# Editing a nanobody against a Bacillaceae thioredoxin family protein

Target, a thioredoxin family protein from Bacillaceae: MEPLLVHSLDELETFLASHETKAIYISQENCSVCHALWPQVHPLFEQASIPLAKVDATQVKEIAGKFLVFTVPTIIVLKGDREEIRESRFIQVAKLAEDLRRLSK

Starting nanobody (VHH): QVQLQESGGGLVQAGGSLRLTCALSERNFNTYVMGWFRQPPGKEREFVASLYLRKDIPHYTDSVKGRFTISRDNAENTLYLQMNSLKTEDTAVYYCAALEVIGNRYRGDKGYWGQGTQVTVSS

Structure prediction before any mutation:
């Protein structure tokens, strides 16, 4: 399952409403850490069958206030309205993979 | 348990200044990133400024850079937002927010919002 690239608040809201368990990866264009980390992260969500949206905070400026985002990259995994996982900035990929496995049980 | 209390909002003419204050009721102040968000009339809440308390590193949204200054007073456990050269588009409810940082990770279940303070900029 390929990640959804989100370009607007409307697209984000549709994505969030369409899935019970889902994730968002919050990035921005001039974030080199975000771009280097992305290929390590998105396969984990594909393997876990968790829908993932990639959101550019420069294009979707409302995201920071909606999810209390102070820095990028940020990954948030939700069940319904509840945040189950939140990782920011120096994301440990192995720990994220373990956390996703525990969530899928 | 953790409480954020904003103050300093009000009505001001364009070009004027206000200073917002946010008091944090928490002993481990350096374990937080704190900041200000605002909600303009009829719009979603948006980021304004933040301060990583451990390293004293500020960030600002582009529209306020050069006009707003985020700072803190360690003795009073207080975050400030000095707002200069105010414009009518700065009219919003301003919210203080705090998010605990443990190691290199932010804790979503440890995020806190204040109740908000109204800032109205008239022409």
């Amino acid at each position: 399952m390929e990640p959804l690239l989100v370009h607007s608040l409307d697209e984000l809201e549709t994505f969030l409403a369409s899935h019970e368990t889902k994730a968002i990866y919050i990035s921005q264009e001039n974030c080199s850490v975000c771009h280097a980390l992305w290929p390590q992260v998105h396969p984990l969500f594909e393997q876990a069958s968790i829908p993932l949206a990639k959101v550019d905070a420069t294009q979707v400026k409302e995201i920071a206030g909606k999810f209390l985002v102070f820095t990028v990259p940020t990954i948030i995994v939700l069940k319904g309205d509840r945040e189950e996982i939140r990782e920011s900035r120096f994301i440990q990929v192995a720990k994220l993979a373990e956390d996703l496995r525990r969530l899928s049980k | 348990q953790v409480q954020l209390q904003e103050s300093g909002g009000g009505l001001v003419q364009a070009g004027g200044s206000l200073r917002l204050t946010c008091a944090l009721s928490e002993r481990n102040f350096n374990t937080y990133v704190m900041g200000w968000f605002r909600q303009p009339p009829g719009k979603e809440r948006e980021f304004v400024a933040s301060l990583y308390l451990r390293k004293d590193i500020p960030h600002y949204t582009d529209s306020v850079k050069g006009r707003f200054t985020i700072s803190r007073d360690n003795a009073e456990n207080t975050l400030y937002l000095q707002m200069n050269s105010l414009k009518t588009e700065d009219t919003a409810v301003y919210y203080c927010a705090a998010l605990e940082v443990i190691g290199n990770r932010y804790r979503g279940d440890k995020g806190y919002w204040g109740q908000g303070t109204q800032v109205t900029v008239s022409s």

The site on the target takes in a helical stretch from Lys61 to Gly65, a loop from Leu68 to Thr71, and a strand and loop from Glu83 to Phe90, along with Lys95. At the start, the binder's Val33, Phe37, Ser50 and Leu99 all rest against target Phe70, while its CDR3 loop reaches across to the strand. Numbering runs sequentially along each chain and follows no antibody scheme.

Every structure and binding outcome here is computed, and none is measured. Each variant is compared with the parent, the best design up to that point.

1. If H59F+N104D is made, binding to the target is predicted to be better. In CDR2, His59 has no lasting contact, whereas Phe59 lies against target Thr71. In CDR3, Asp104 gives up the contact Asn104 had with target Phe90. Elsewhere, binder Phe47 meets target Phe70, Ser50 hydrogen-bonds to the Phe70 backbone and Ile57 picks up Phe90, while Tyr106 leaves Thr71. Closer packing around the Phe70 loop may explain the gain, though neither edit can claim it alone. Both carry forward.

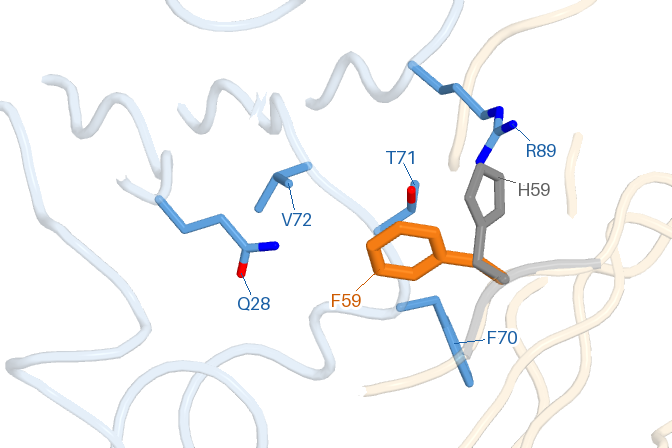
H59F near target Phe70, Thr71 and Arg89, with the old binder laid onto the new pose, the old side chain in gray, the new in orange and target residues in blue. The close-ups each come from a single predicted structure, whose polar contacts are dashed; the description keeps to bonds found in a majority of the models.

2. Introducing A98G+G108S lowers the binder's predicted affinity. These CDR3 positions only graze the target, 98 at Leu68 and Phe70 and 108 at Glu83 and Arg86, and Ser108 keeps just Glu83. Such faint contacts explain little; moving a glycine may change the loop's preferred shape.

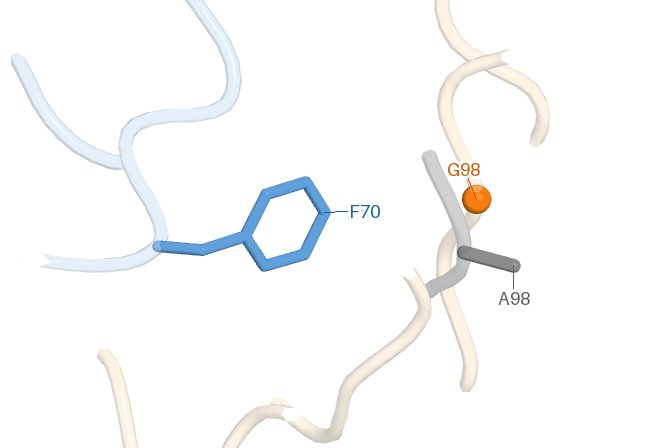
A98G beside target Phe70.

3. Carrying S50L, the binder forms a modelled interaction far weaker than the parent's. Ser50, in CDR2, sits against target Phe70 and hydrogen-bonds to its backbone. With leucine, no reliable bound structure emerges. It has no hydroxyl to offer and is probably too big for the space.

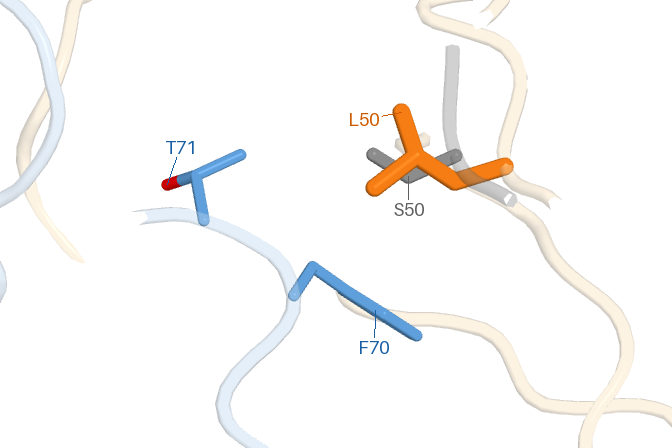
S50L beside target Phe70 and Thr71.

4. Honestly, the S50T mutant looks like a big step backward in the prediction. Threonine keeps a hydroxyl that could reach the backbone of target Phe70, yet the complex cannot be placed with confidence. Together with the leucine result, this suggests that even one extra methyl group crowds the spot.

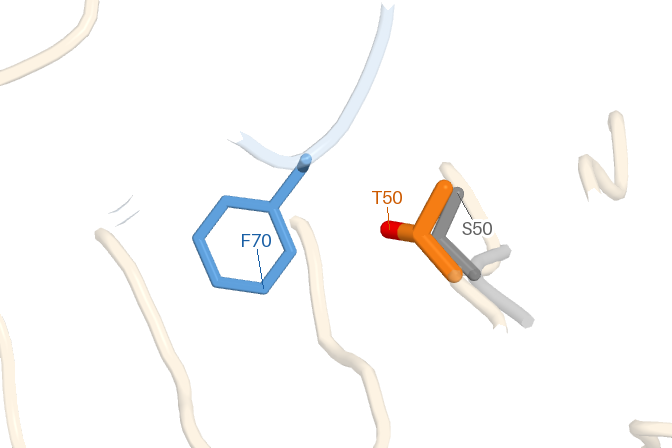
S50T beside target Phe70.

5. With L99M, binding is expected to be far better. Leu99, in CDR3, lies against target Leu68 and Phe70. Methionine keeps both and extends to target Arg86, and binder Ile57 gains a contact with target Arg89. A longer, flexible, unbranched chain seems able to fill the gap between the target's hydrophobic loop and its strand. This variant becomes the parent.

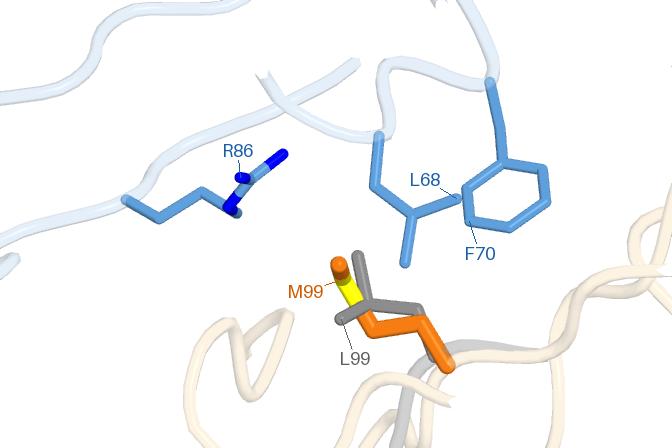
L99M among target Leu68, Phe70 and Arg86.

6. Introducing A98P+M99V sharply lowers the computed affinity, and no dependable docking remains. In the parent, Ala98 brushes target Leu68 and Phe70, and Met99 spans these and Arg86. Valine is probably too short for that span, and proline could distort the base of CDR3. Either might be responsible.

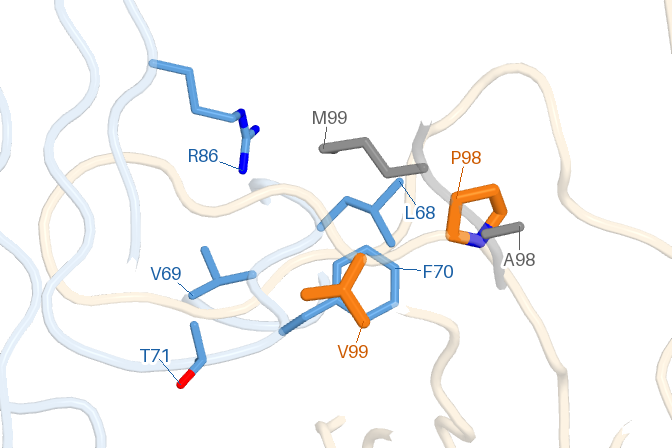
A98P+M99V laid onto the parent's pose, near target Leu68, Phe70 and Arg86.

7. Carrying G35P+R105K, the binder is predicted to hold the target far more weakly than the parent does. Gly35, in CDR1, lightly touches target Phe70. Arg105, in CDR3, forms salt bridges with target Glu87 and Asp99, despite the like charge of target Lys95 nearby. The variant has no trustworthy bound arrangement. Proline may disrupt the binder's strand, or lysine may bridge two acids less well than arginine's broad tip.

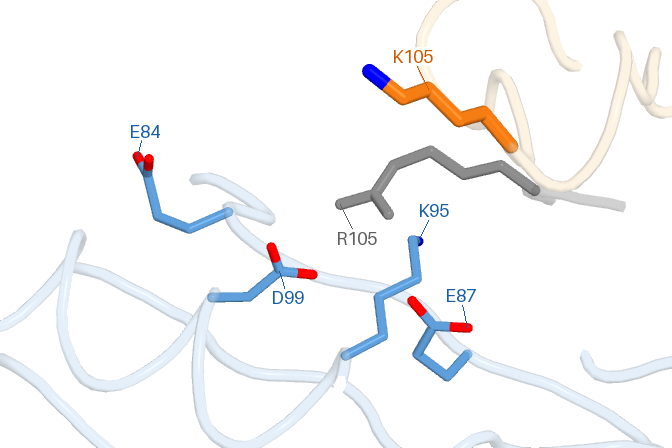
R105K laid onto the parent's pose, near target Glu87, Lys95 and Asp99.

8. The M99I mutant looks like a step backward in the model. Isoleucine touches the same target residues as methionine, Leu68, Phe70 and Arg86, so the contacts alone don't explain the loss. Since methionine also beats leucine, a branched chain may simply fit less snugly here.

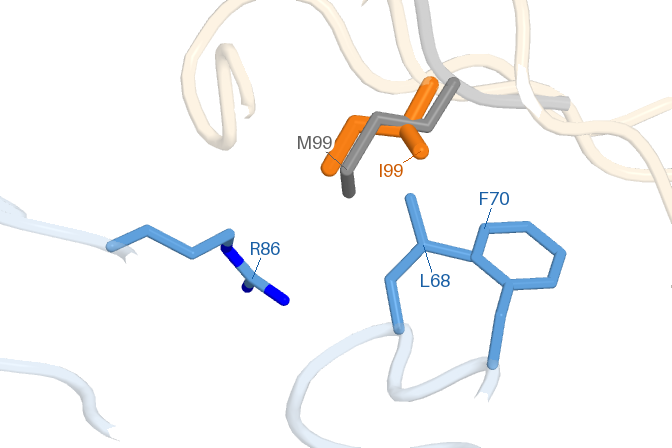
M99I among target Leu68, Phe70 and Arg86.

9. If G35W is made, predicted binding is far poorer. The edit puts the largest side chain where glycine just brushes target Phe70, and the binder finds no convincing placement. Position 35 likely helps by leaving room for the target's ring, a reading that also fits the proline variant.

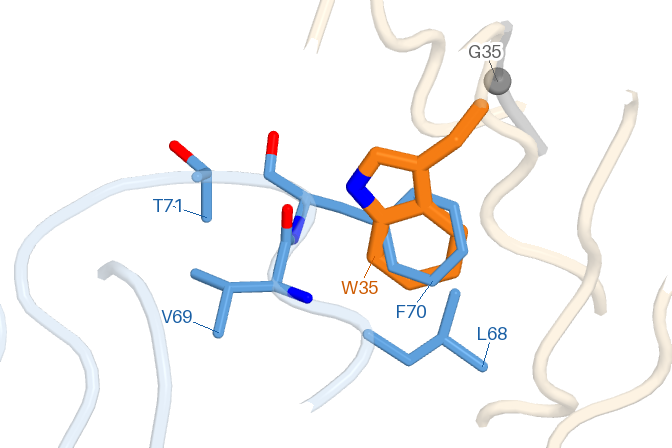
G35W laid onto the parent's pose, near target Leu68, Val69, Phe70 and Thr71.

10. Introducing S50I+M99L greatly reduces the expected affinity, leaving no reliable complex. Isoleucine cannot make Ser50's hydrogen bond to target Phe70, and leucine previously fell short of target Arg86. Earlier designs docked with Leu99, so bulk at position 50 is the likelier cause of the lost pose.

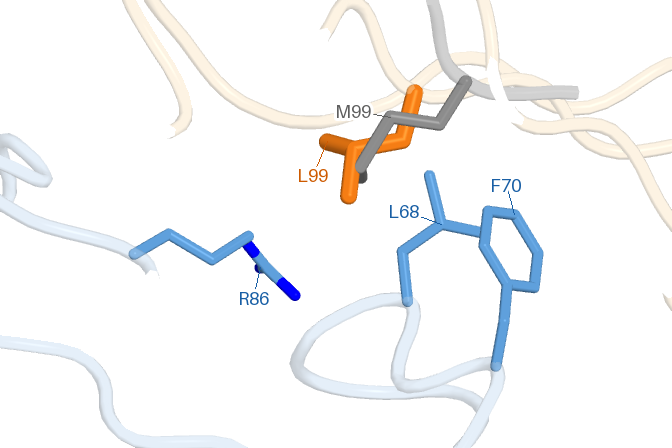
M99L among target Leu68, Phe70 and Arg86.

11. Carrying K55D, the binder forms a computed interaction stronger than the parent's. Lys55, in CDR2, has no persistent partner, while Asp55 makes a salt bridge with target Arg89. Binder Phe59 now meets Arg89 as Ile57 lets go of it, Tyr52 gains target Thr71, and Tyr106 hydrogen-bonds to the backbone of target Ser88. Turning a positive charge negative beside an arginine plausibly draws this edge of the interface together. The edit is kept.

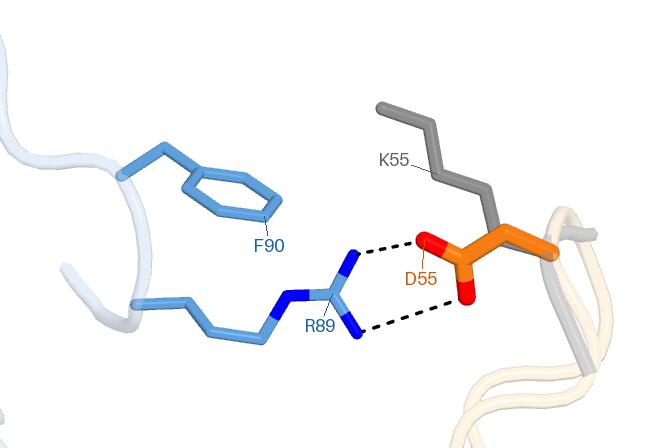
K55D near target Arg89 and Phe90.

12. The D55G+A98V mutant looks like a large step backward in the calculations. Gly55 loses the salt bridge to target Arg89, and binder Tyr106 loses its hydrogen bond to target Ser88. Val98 skims target Leu68 but no longer Phe70. The missing charge pair probably matters, though valine's share cannot be separated out.

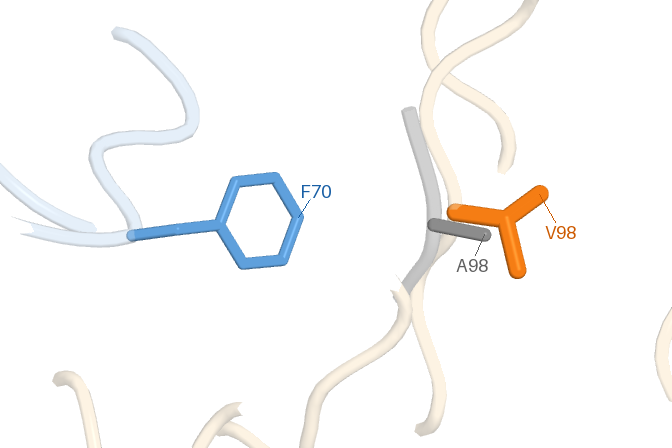
A98V beside target Phe70.

13. If G111L is made, binding is predicted to be much poorer. Gly111, late in CDR3, only just reaches target Leu68. Pairing two leucines might seem attractive, but no credible bound structure results. There may be no room, or the loop may need backbone angles that glycine adopts most easily.

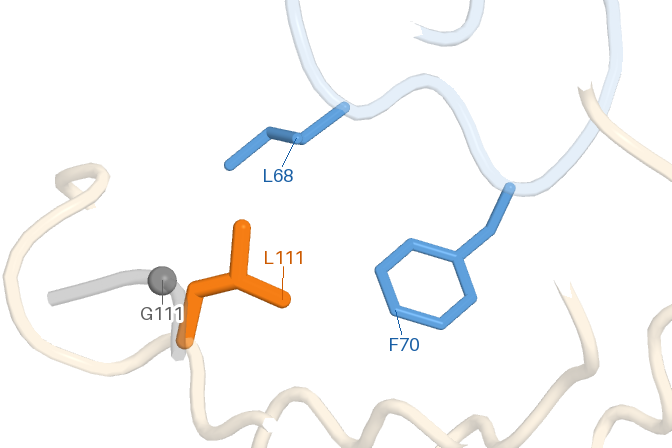
G111L near target Leu68 and Phe70.

14. Introducing S50I alone cuts the modelled affinity steeply. Serine's hydrogen bond to target Phe70 is no longer possible, and the docking is again uncertain. Met99 is still present, so isoleucine is enough to do the damage, presumably through the crowding suspected for leucine and threonine.

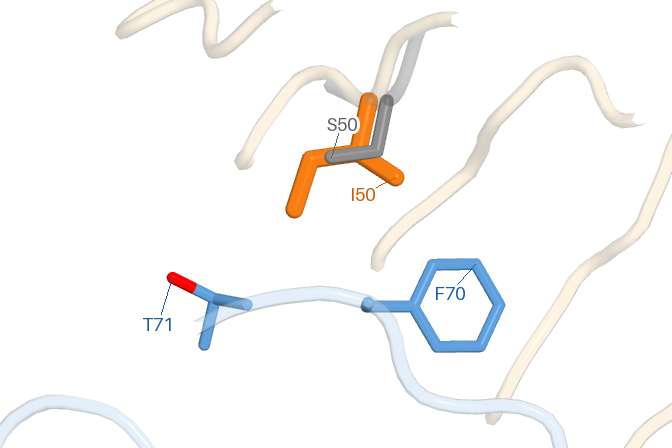
S50I beside target Phe70 and Thr71.

15. Carrying Y52D, the binder forms a predicted interaction that roughly matches the parent's. Tyr52, in CDR2, rests on target Thr71 and Arg89; aspartate drops Thr71 but adds a salt bridge to Arg89. Binder Ile57 replaces Phe59 against Arg89, binder Arg54 brings a like charge close to it, and Tyr106 loses its bond to target Ser88. Gains and losses appear to cancel, and the parent stays.

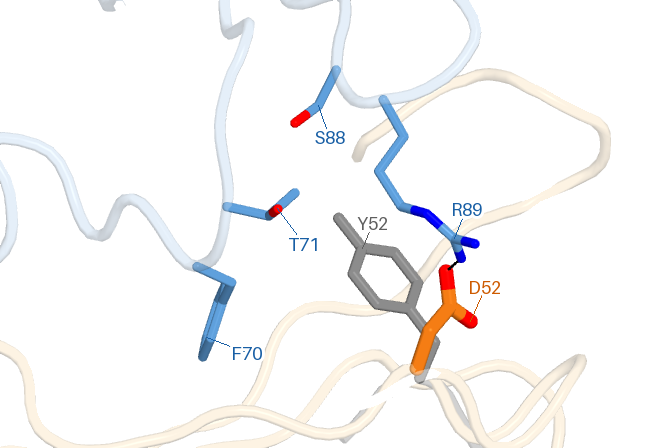
Y52D near target Thr71, Ser88 and Arg89.

16. Honestly, the Y52E+G108H mutant looks like a step backward in the prediction. Glu52 makes the same trade as aspartate, with the same shifts around target Arg89 and Ser88. His108 settles against target Glu83 and hydrogen-bonds to its backbone, yet the design does worse. The contacts don't explain why; glutamate's extra length or the loss of a loop glycine could be the cost.

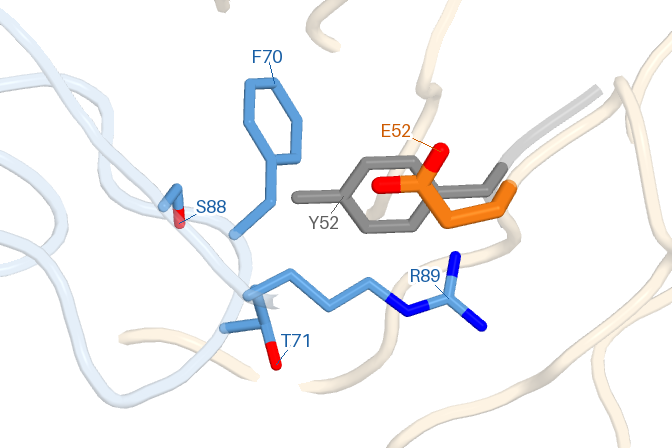
Y52E near target Thr71, Ser88 and Arg89.

The best design is variant 11, which carries K55D+H59F+L99M+N104D. It is predicted to bind far better than the starting nanobody, with a confidently modelled interface.

Final nanobody: QVQLQESGGGLVQAGGSLRLTCALSERNFNTYVMGWFRQPPGKEREFVASLYLRDDIPFYTDSVKGRFTISRDNAENTLYLQMNSLKTEDTAVYYCAAMEVIGDRYRGDKGYWGQGTQVTVSS

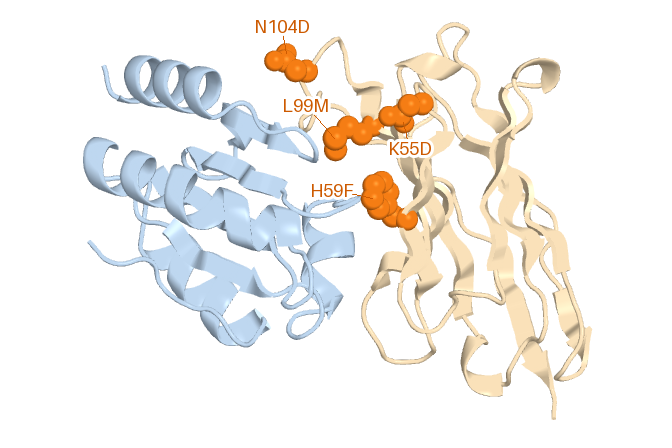
The final complex, with the target in pale blue, the binder in pale orange and side chains that differ from the start as orange spheres.

What does this target want? Above all, the predictions favor a close-fitting pocket for its Phe70, lined by binder Val33, Phe37, Phe47, Ala97 and Met99, with Phe37 and Trp113 also covering target Gly65 and Leu68. Position 50 does best as serine, small and able to hydrogen-bond to the Phe70 backbone. Position 99 does best as methionine, whose unbranched chain stretches from that pocket to target Arg86.

Around target Arg89, the predictions favor an acid at binder position 55, with Tyr52 and Phe59 lying against the target's Arg89 and Thr71; a second acid at 52 brings no net gain. Binder Tyr106 holds the target's strand from Arg86 to Ser88, and Asp104 ends up against target Lys95.

They argue against larger side chains at binder position 50, branched ones at 99, and bulk in place of Gly35 or Gly111. Ala98, Arg105 and Gly108 are also safer left alone, though they were only changed alongside other edits.